The target is a DUF1311 domain-containing protein from Photobacterium, and the site poses a problem of mixed chemistry. Its largely helical surface sets isoleucine, valine, leucine and cysteine side chains among glutamines and charged groups. A binder has to cover the nonpolar patches without leaving their polar neighbours cut off from both water and hydrogen-bond partners.

Target sequence: MSKLLTNVTLATAFLVPVFFSYANAAEPAGNSIVVQSCVENQNLDEQGLIHCYQQAEMTAKDQVFNLSGQGEHYKTSINKRCQQLEVQLKSNTTLIKSEKAAKIAACYANGWSNARDEVLNEKY

The starting design is a 66-residue minibinder that meets the site with two helices: VPDNVDTLSAEELKALVAETFFEIFRTKQALERDPGNAEEYERRIAELSAENNVYIRAYYRAKRAA

The predicted pose of the binder on its target:
């Protein structure tokens, strides 16, 4: 059975909250297929990887806004999740600055890439 | 865009997703360096984006069928 539901809905809400959330924009732990392309590219150093994530974010964001009226709702959800990660990383003492930057960039890249993939899978 | 995209394996489709994504990336970089040709670059980006979306959709169909 397809488990696309891991990207669309939270667990069943017997209650109201589902009506006011746009799918489970809270994203899964795995990388989107486009972000996987960045990670698997052996020609990228760390700064190249961060730039790849930024392009994945920008490209996917443009696509979401072009394909869907839900762009602002995805933006709110993605910013909330990735800003929470930024806060958590601020207190982290084991990662260096560039590793933190890469994790933040990956958060936005996956957030927007998963939103784009959700729009494509549900509409096209 | 291939006529028979659904005959491709998930691995082949993943490679095509990567290829079209990186071509978009390179075309956007070219646009930044040569904004006098923006219309041509933007048209190419739109074409690549549509192609990329076809492969992404096909990839997830292939993953669901497996």
């Amino acid at each position: 059975m397809s488990k696309l539901l891991t990207n669309v809905t939270l667990a069943t809400a017997f209650l109201v909250p589902v009506f006011f959330s746009y799918a489970n924009a809270a994203e899964p732990a795995g990388n989107s297929i486009v972000v996987q392309s960045c990670v698997e590219n052996q020609n990228l150093d760390e700064q190249g990887l961060i730039h790849c994530y930024q392009q994945a974010e920008m490209t996917a964001k443009d696509q979401v806004f072009n394909l869907s009226g839900q762009g602002e709702h995805y933006k709110t959800s993605i910013n909330k999740r990735c800003q929470q990660l930024e806060v958590q990383l601020k207190s982290n003492t084991t990662l260096i600055k560039s590793e933190k930057a890469a994790k933040i960039a990956a958060c936005y890249a996956n957030g927007w890439s998963n939103a784009r993939d959700e729009v494509l899978n549900e509409k096209y | 865009v291939p006529d028979n995209v659904d005959t491709l394996s998930a691995e082949e489709l993943k490679a095509l997703v990567a290829e079209t994504f990186f071509e978009i990336f390179r075309t956007k970089q070219a646009l930044e360096r040569d904004p006098g040709n923006a219309e041509e670059y933007e048209r190419r980006i739109a074409e690549l984006s549509a192609e990329n979306n076809v492969y992404i959709r096909a990839y997830y169909r292939a993953k669901r069928a497996a």

Every structure here, and every gain, loss or tie in binding, is a computational estimate and not a measurement.

## Variant 1: phenylalanine 22 to leucine

Phe22, in the binder's first helix, rests against the target's Ser37, Asn41 and Cys52. If we introduce leucine, what we see is much looser predicted binding.

Leu22 only grazes target Asn41. Binder Lys14 also loses its hydrogen bond to target Gln36, and binder Phe25 its contact with target Cys52. Leucine is still hydrophobic, so the missing ingredient is probably the reach and flat face of the ring.

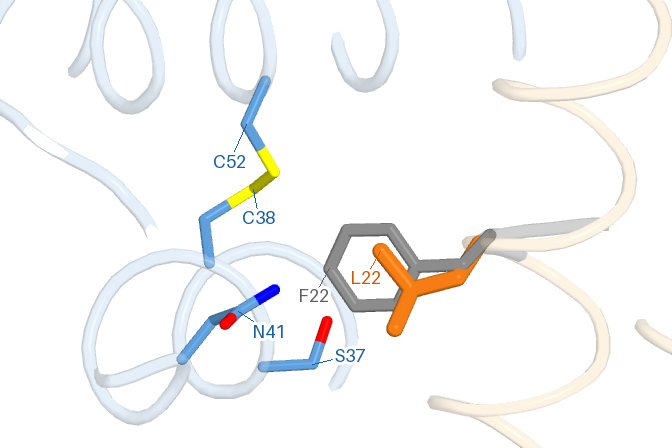
Phenylalanine 22 (gray) to leucine (orange), with target Ser37, Cys38, Asn41 and Cys52 in blue. In every panel, a dashed line is a polar contact in that particular model; some don't hold up in repeat predictions, and the text doesn't count them.

## Variant 2: arginine 57 to tryptophan

Arg57, in the binder's second helix, lies against target Leu120 and Tyr124. If tryptophan goes in, the current lead is expected to remain the better binder.

Trp57 keeps Tyr124 but leaves Leu120. Binder Asn52 gains a hydrogen bond to target Gln63, and binder Asn53 packs against that glutamine, without making up the difference. Arginine's flexible chain may fit along Leu120 in a way that a rigid ring cannot.

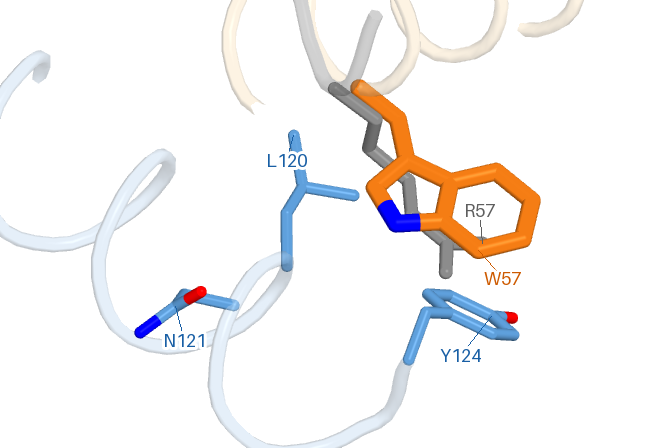
Arginine 57 to tryptophan, with target Leu120, Asn121 and Tyr124.

## Variant 3: arginine 57 to tyrosine

A smaller aromatic residue replaces the same binder arginine, next to target Leu120 and Tyr124. Computed against the current lead, the outcome is negative for binding.

Tyr57 likewise holds only Tyr124. The bond from binder Asn52 to target Gln63 appears again, while binder Lys14 loses its bond to target Gln36 and binder Phe25 leaves target Cys52. Both rings give up Leu120 and the positive charge, and either loss could matter.

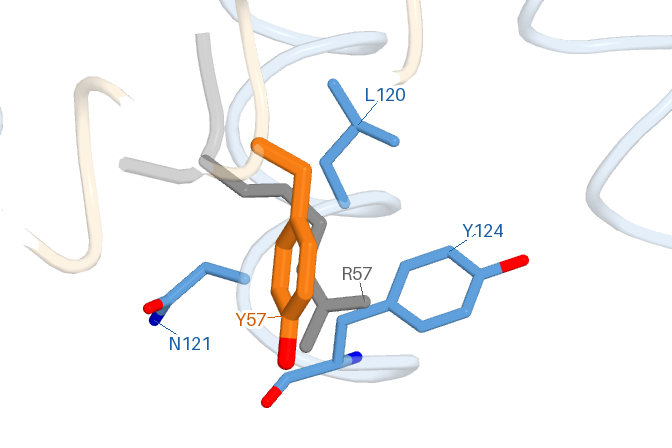
Arginine 57 to tyrosine, with target Leu120, Asn121 and Tyr124.

## Variant 4: glutamine 29 to valine

Binder Gln29, in the first helix, just brushes target His51. The change to valine leaves predicted affinity about where it is.

Val29 makes no lasting contact with the target, which suggests that the glutamine's glancing touch is worth little. The current lead keeps Gln29.

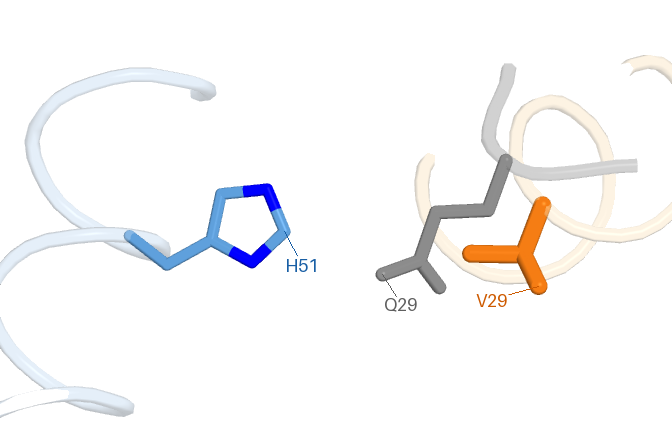
Glutamine 29 to valine, with target His51.

## Variant 5: phenylalanine 22 to valine

We return to the binder ring that covers target Ser37, Asn41 and Cys52. If we introduce valine, the modelled binding is far looser.

The binder no longer settles into a reliable pose, so its contacts cannot be read. Together with the leucine result, this suggests that smaller aliphatic side chains cannot fill the ring's place.

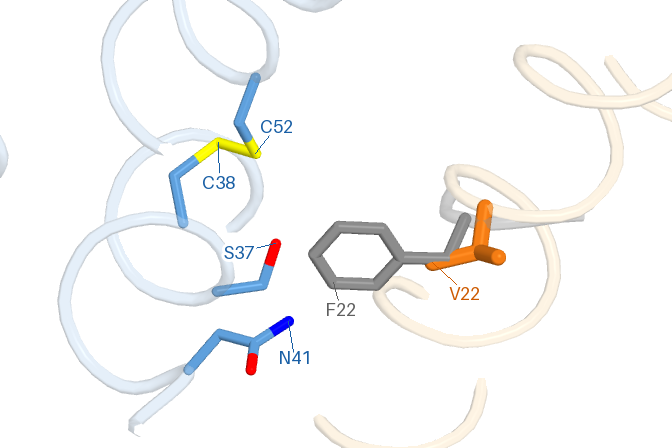
Phenylalanine 22 to valine, with target Ser37, Cys38, Asn41 and Cys52.

## Variant 6: isoleucine 56 to phenylalanine

Binder Ile56, in the second helix, sits against target Arg116 and Leu120. If phenylalanine takes its place, the current lead is predicted to be the better binder by a wide margin.

No dependable arrangement of the complex emerges. Both residues are nonpolar, so shape is the likely cause, with the ring too bulky for the space that isoleucine occupies.

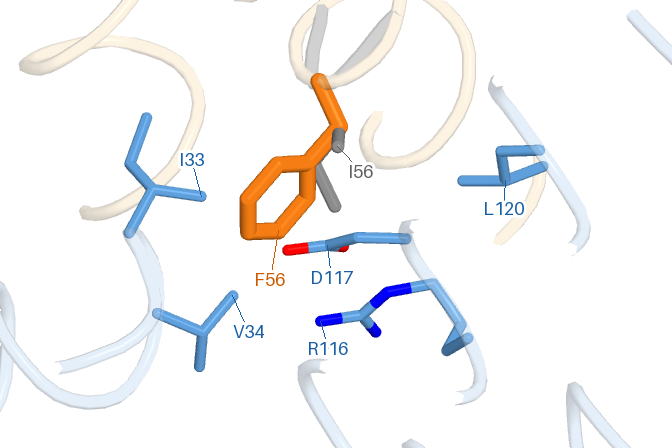
Isoleucine 56 to phenylalanine, laid onto the earlier design's pose, with target Ile33, Val34, Arg116, Asp117 and Leu120.

## Variant 7: phenylalanine 25 to arginine

Binder Phe25, in the first helix, touches target His51, Cys52 and Gln55. Computed against the current lead, arginine comes out roughly flat for binding.

Arg25 retains only Gln55, perhaps through the hydrocarbon part of its side chain. The ring's contacts with His51 and Cys52 therefore seem dispensable. The substitution is not carried forward.

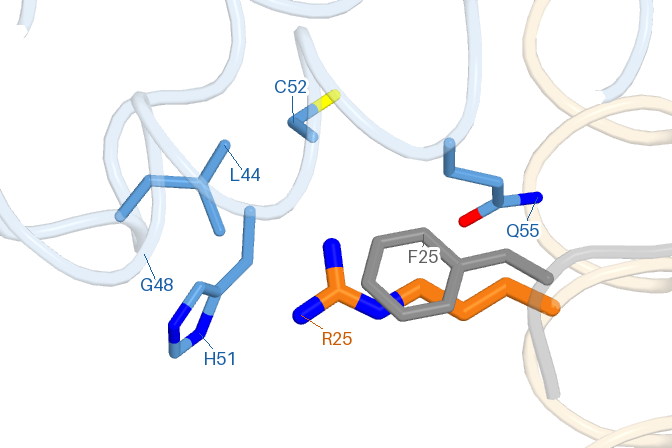
Phenylalanine 25 to arginine, with target Leu44, Gly48, His51, Cys52 and Gln55.

## Variant 8: phenylalanine 21 to alanine

Binder Phe21 reaches from the first helix into a pocket lined by target Val34, Cys38, Cys52, Gln55 and Ala56. Trimming it to alanine sharply decreases predicted affinity.

The binder's placement becomes uncertain. A methyl group would leave this mostly nonpolar pocket empty, so the ring probably serves as an anchor.

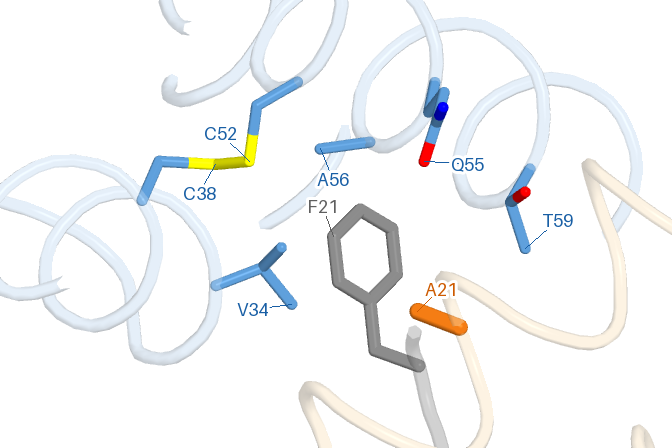
Phenylalanine 21 to alanine, with target Val34, Cys38, Cys52, Gln55, Ala56 and Thr59.

## Variant 9: asparagine 53 to valine

Binder Asn53, in the second helix, leans on target Leu120. If we introduce valine, what we see is much tighter predicted binding, and this variant becomes the current lead.

Val53 keeps Leu120 and adds target Gln63 and Leu67. Nearby, binder Ser49 and Asn52 both gain hydrogen bonds to Gln63. A compact nonpolar side chain probably suits the leucines better than an amide, which is costly to strip of water, and it may help seat the helix against Gln63.

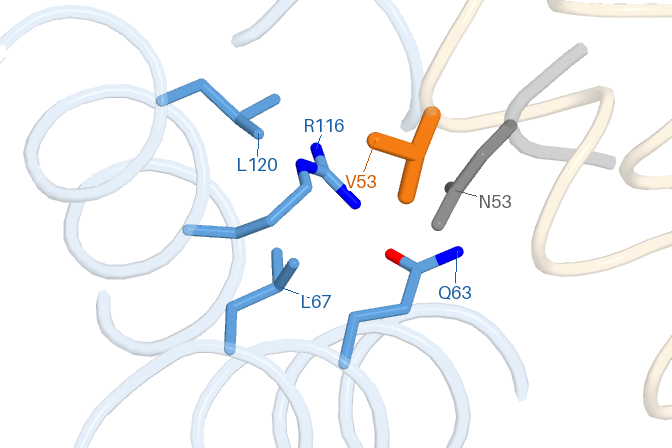
Asparagine 53 to valine, with target Gln63, Leu67, Arg116 and Leu120.

## Variant 10: serine 49 to aspartate

In the current lead, Ser49 of the second helix hydrogen-bonds to target Gln63. If aspartate goes in, the current lead is expected to stay far ahead as a binder.

Asp49 still bonds to Gln63, but binder Val53 loses touch with target Leu67. The larger, charged group may be costly to bury and may disturb the neighbouring packing. Keeping a hydrogen bond does not make a substitution harmless.

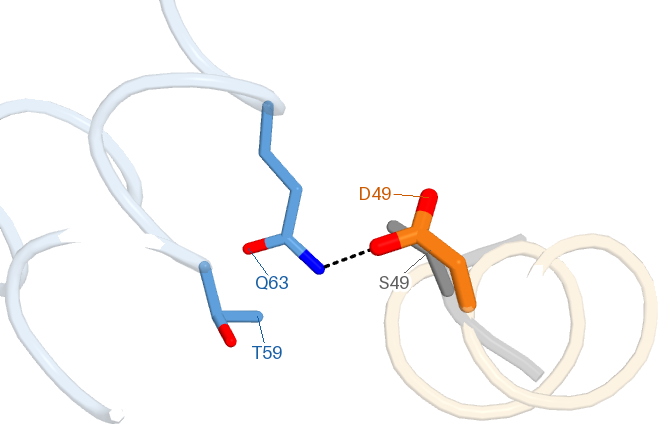
Serine 49 to aspartate, with target Thr59 and Gln63.

## Variant 11: phenylalanine 25 to isoleucine

Binder Phe25 still contacts target His51, Cys52 and Gln55. If isoleucine replaces it, the current lead is predicted to be outperformed, so Ile25 is carried forward alongside Val53.

Ile25 touches only Gln55, while on the other helix binder Ser49 gains a backbone hydrogen bond to target Gln63. The smaller side chain may let the binder settle a little differently. Arginine also kept only Gln55 and merely tied, but it was tried before Val53 was present, so side chain and background cannot be separated in that comparison.

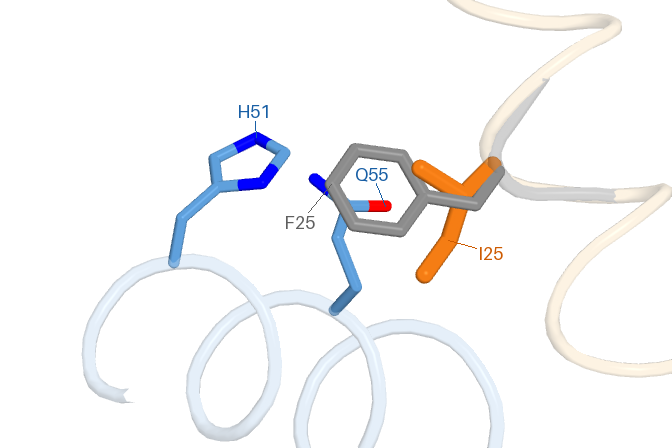
Phenylalanine 25 to isoleucine, with the old binder laid onto the new pose beside target His51 and Gln55.

## Variant 12: phenylalanine 21 to tyrosine

This substitution adds a hydroxyl to the binder ring held among target Val34, Cys38, Cys52, Gln55 and Ala56. The change greatly decreases computed affinity.

Tyr21 keeps all that packing and even hydrogen-bonds to the backbone of Cys52 and Ala56, so the contacts do not explain the result. One possibility is that the new bonds fail to repay the cost of burying a hydroxyl in a snug, nonpolar pocket.

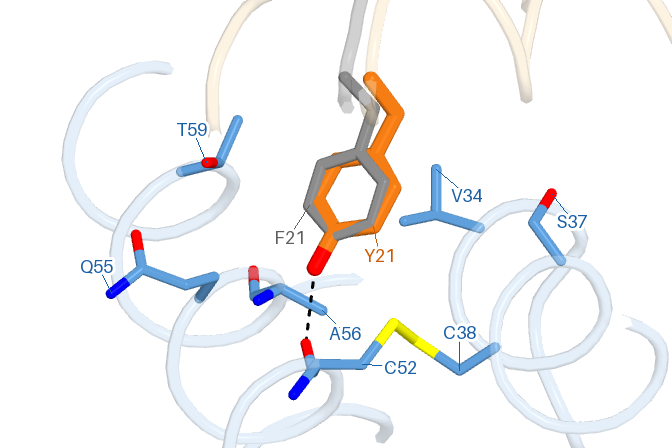
Phenylalanine 21 to tyrosine, with target Val34, Cys38, Cys52, Gln55 and Ala56.

## Variant 13: glutamate 11 to asparagine

Binder Glu11, near the start of the first helix, has no consistent partner on the target. If we introduce asparagine, predicted binding holds steady.

Asn11 finds no partner either, so the negative charge seems unimportant here. The current lead is unchanged.

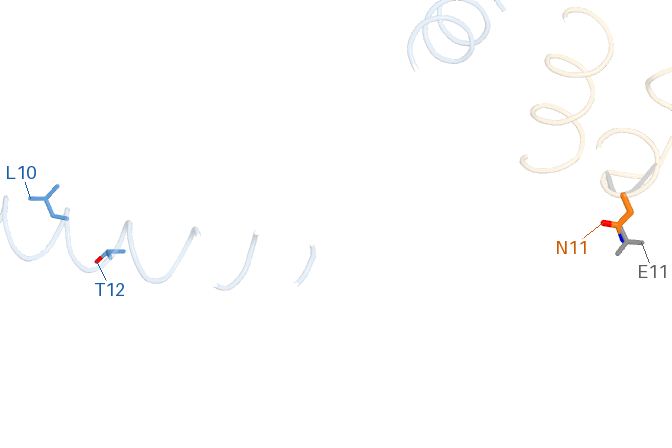
Glutamate 11 to asparagine, with target Leu10 and Thr12.

## Variant 14: alanine 15 to arginine

Binder Ala15, a turn further along, also lacks a stable target contact. If arginine goes in, the variant is expected to roughly match the current lead.

Despite its length, Arg15 forms no persistent interaction with the target and probably stays in solvent. Alanine is retained.

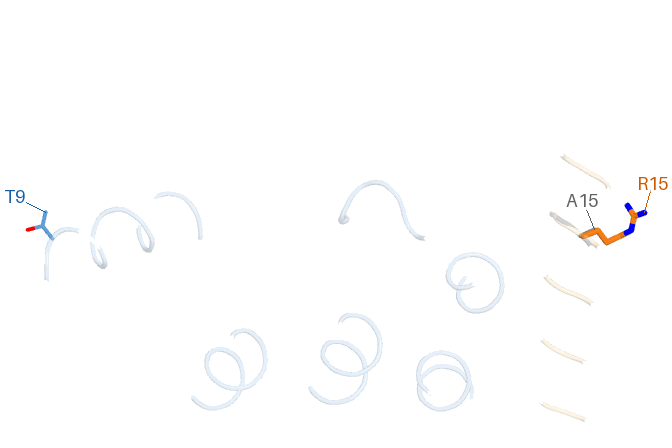
Alanine 15 to arginine, with target Thr9.

## Variant 15: glutamate 19 to alanine

Binder Glu19, on the same helix, makes no regular contact with the target. Computed against the current lead, alanine is neutral for binding.

Ala19 is equally uninvolved, as expected for a position outside the binding face. The substitution is not kept.

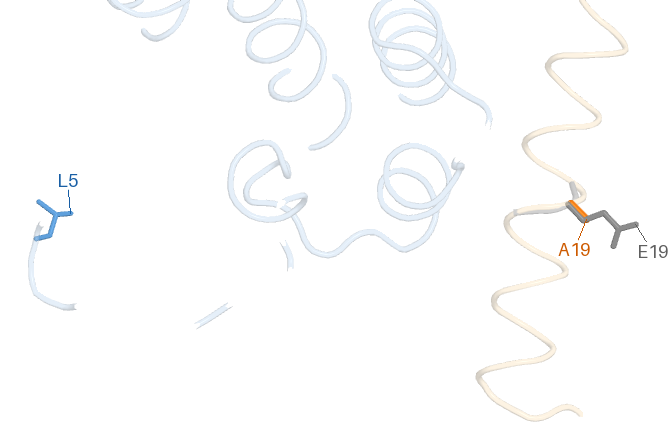
Glutamate 19 to alanine, with target Leu5.

## Variant 16: lysine 28 to asparagine

In the current lead, Lys28 of the first helix hydrogen-bonds to target Gln55. The change to asparagine does not appreciably alter predicted affinity.

Asn28 bonds to the same glutamine, which suggests that a neutral polar group serves about as well as a charged one. Lys28 stays.

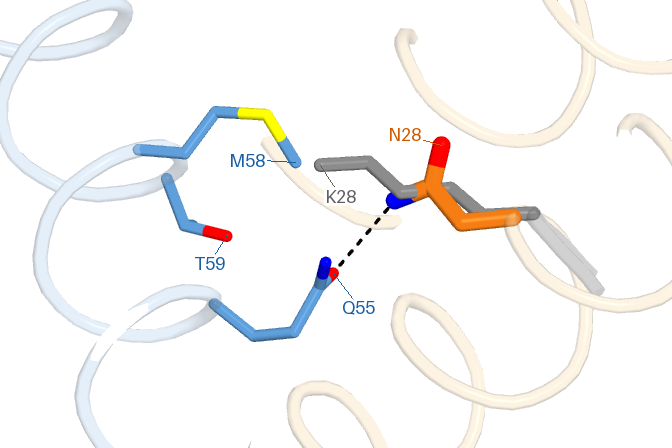
Lysine 28 to asparagine, with target Gln55, Met58 and Thr59.

## The resulting design

The best design carries asparagine 53 to valine and phenylalanine 25 to isoleucine, and is predicted to bind far better than the starting design, in a well-defined pose.

Final sequence: VPDNVDTLSAEELKALVAETFFEIIRTKQALERDPGNAEEYERRIAELSAENVVYIRAYYRAKRAA

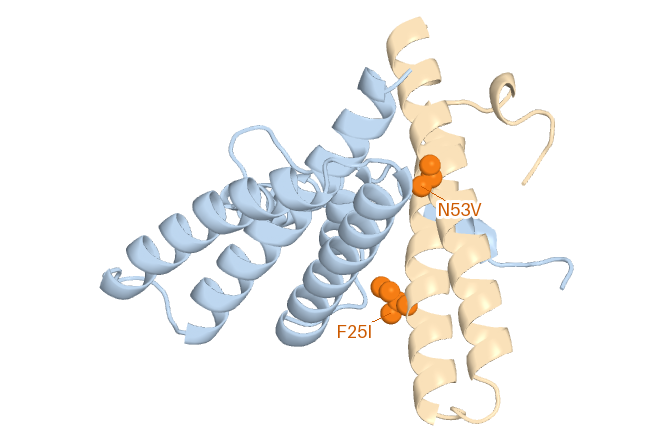
The final complex, with the target in pale blue, the binder in pale orange and the substituted side chains, Ile25 and Val53, as orange spheres.

## What the target wants from a binder

On the binder's first helix, the predictions favor phenylalanine at both 21 and 22, one filling the pocket around target Val34, Cys38 and Ala56, the other covering target Ser37, Asn41 and Cys52. Position 25 needs no ring and does best, among the residues tried, with isoleucine against target Gln55. At 28, either lysine or asparagine can hydrogen-bond to that glutamine.

On the second helix, they favor compact, branched nonpolar residues, Val53 and Ile56, on the patch formed by target Leu67, Arg116 and Leu120, with binder Arg57 also lying along Leu120. Neutral polar Ser49 and Asn52 supply the binder's hydrogen bonds to target Gln63. Binder Val17 and Tyr59 cover target Ile33, binder Lys14 pairs with target Glu40, and binder Tyr60 and Arg64 bond to target Asp117 and Asn121 respectively, although no variant tests these positions.

The predictions argue against shrinking binder residues 21 or 22, adding a hydroxyl at 21, placing aromatic rings at 56 or 57, and putting aspartate at 49. The substitutions tried at 11, 15, 19 and 29 make little difference. Overall, they favor side chains that match the local shape and polarity over those that simply make more contacts.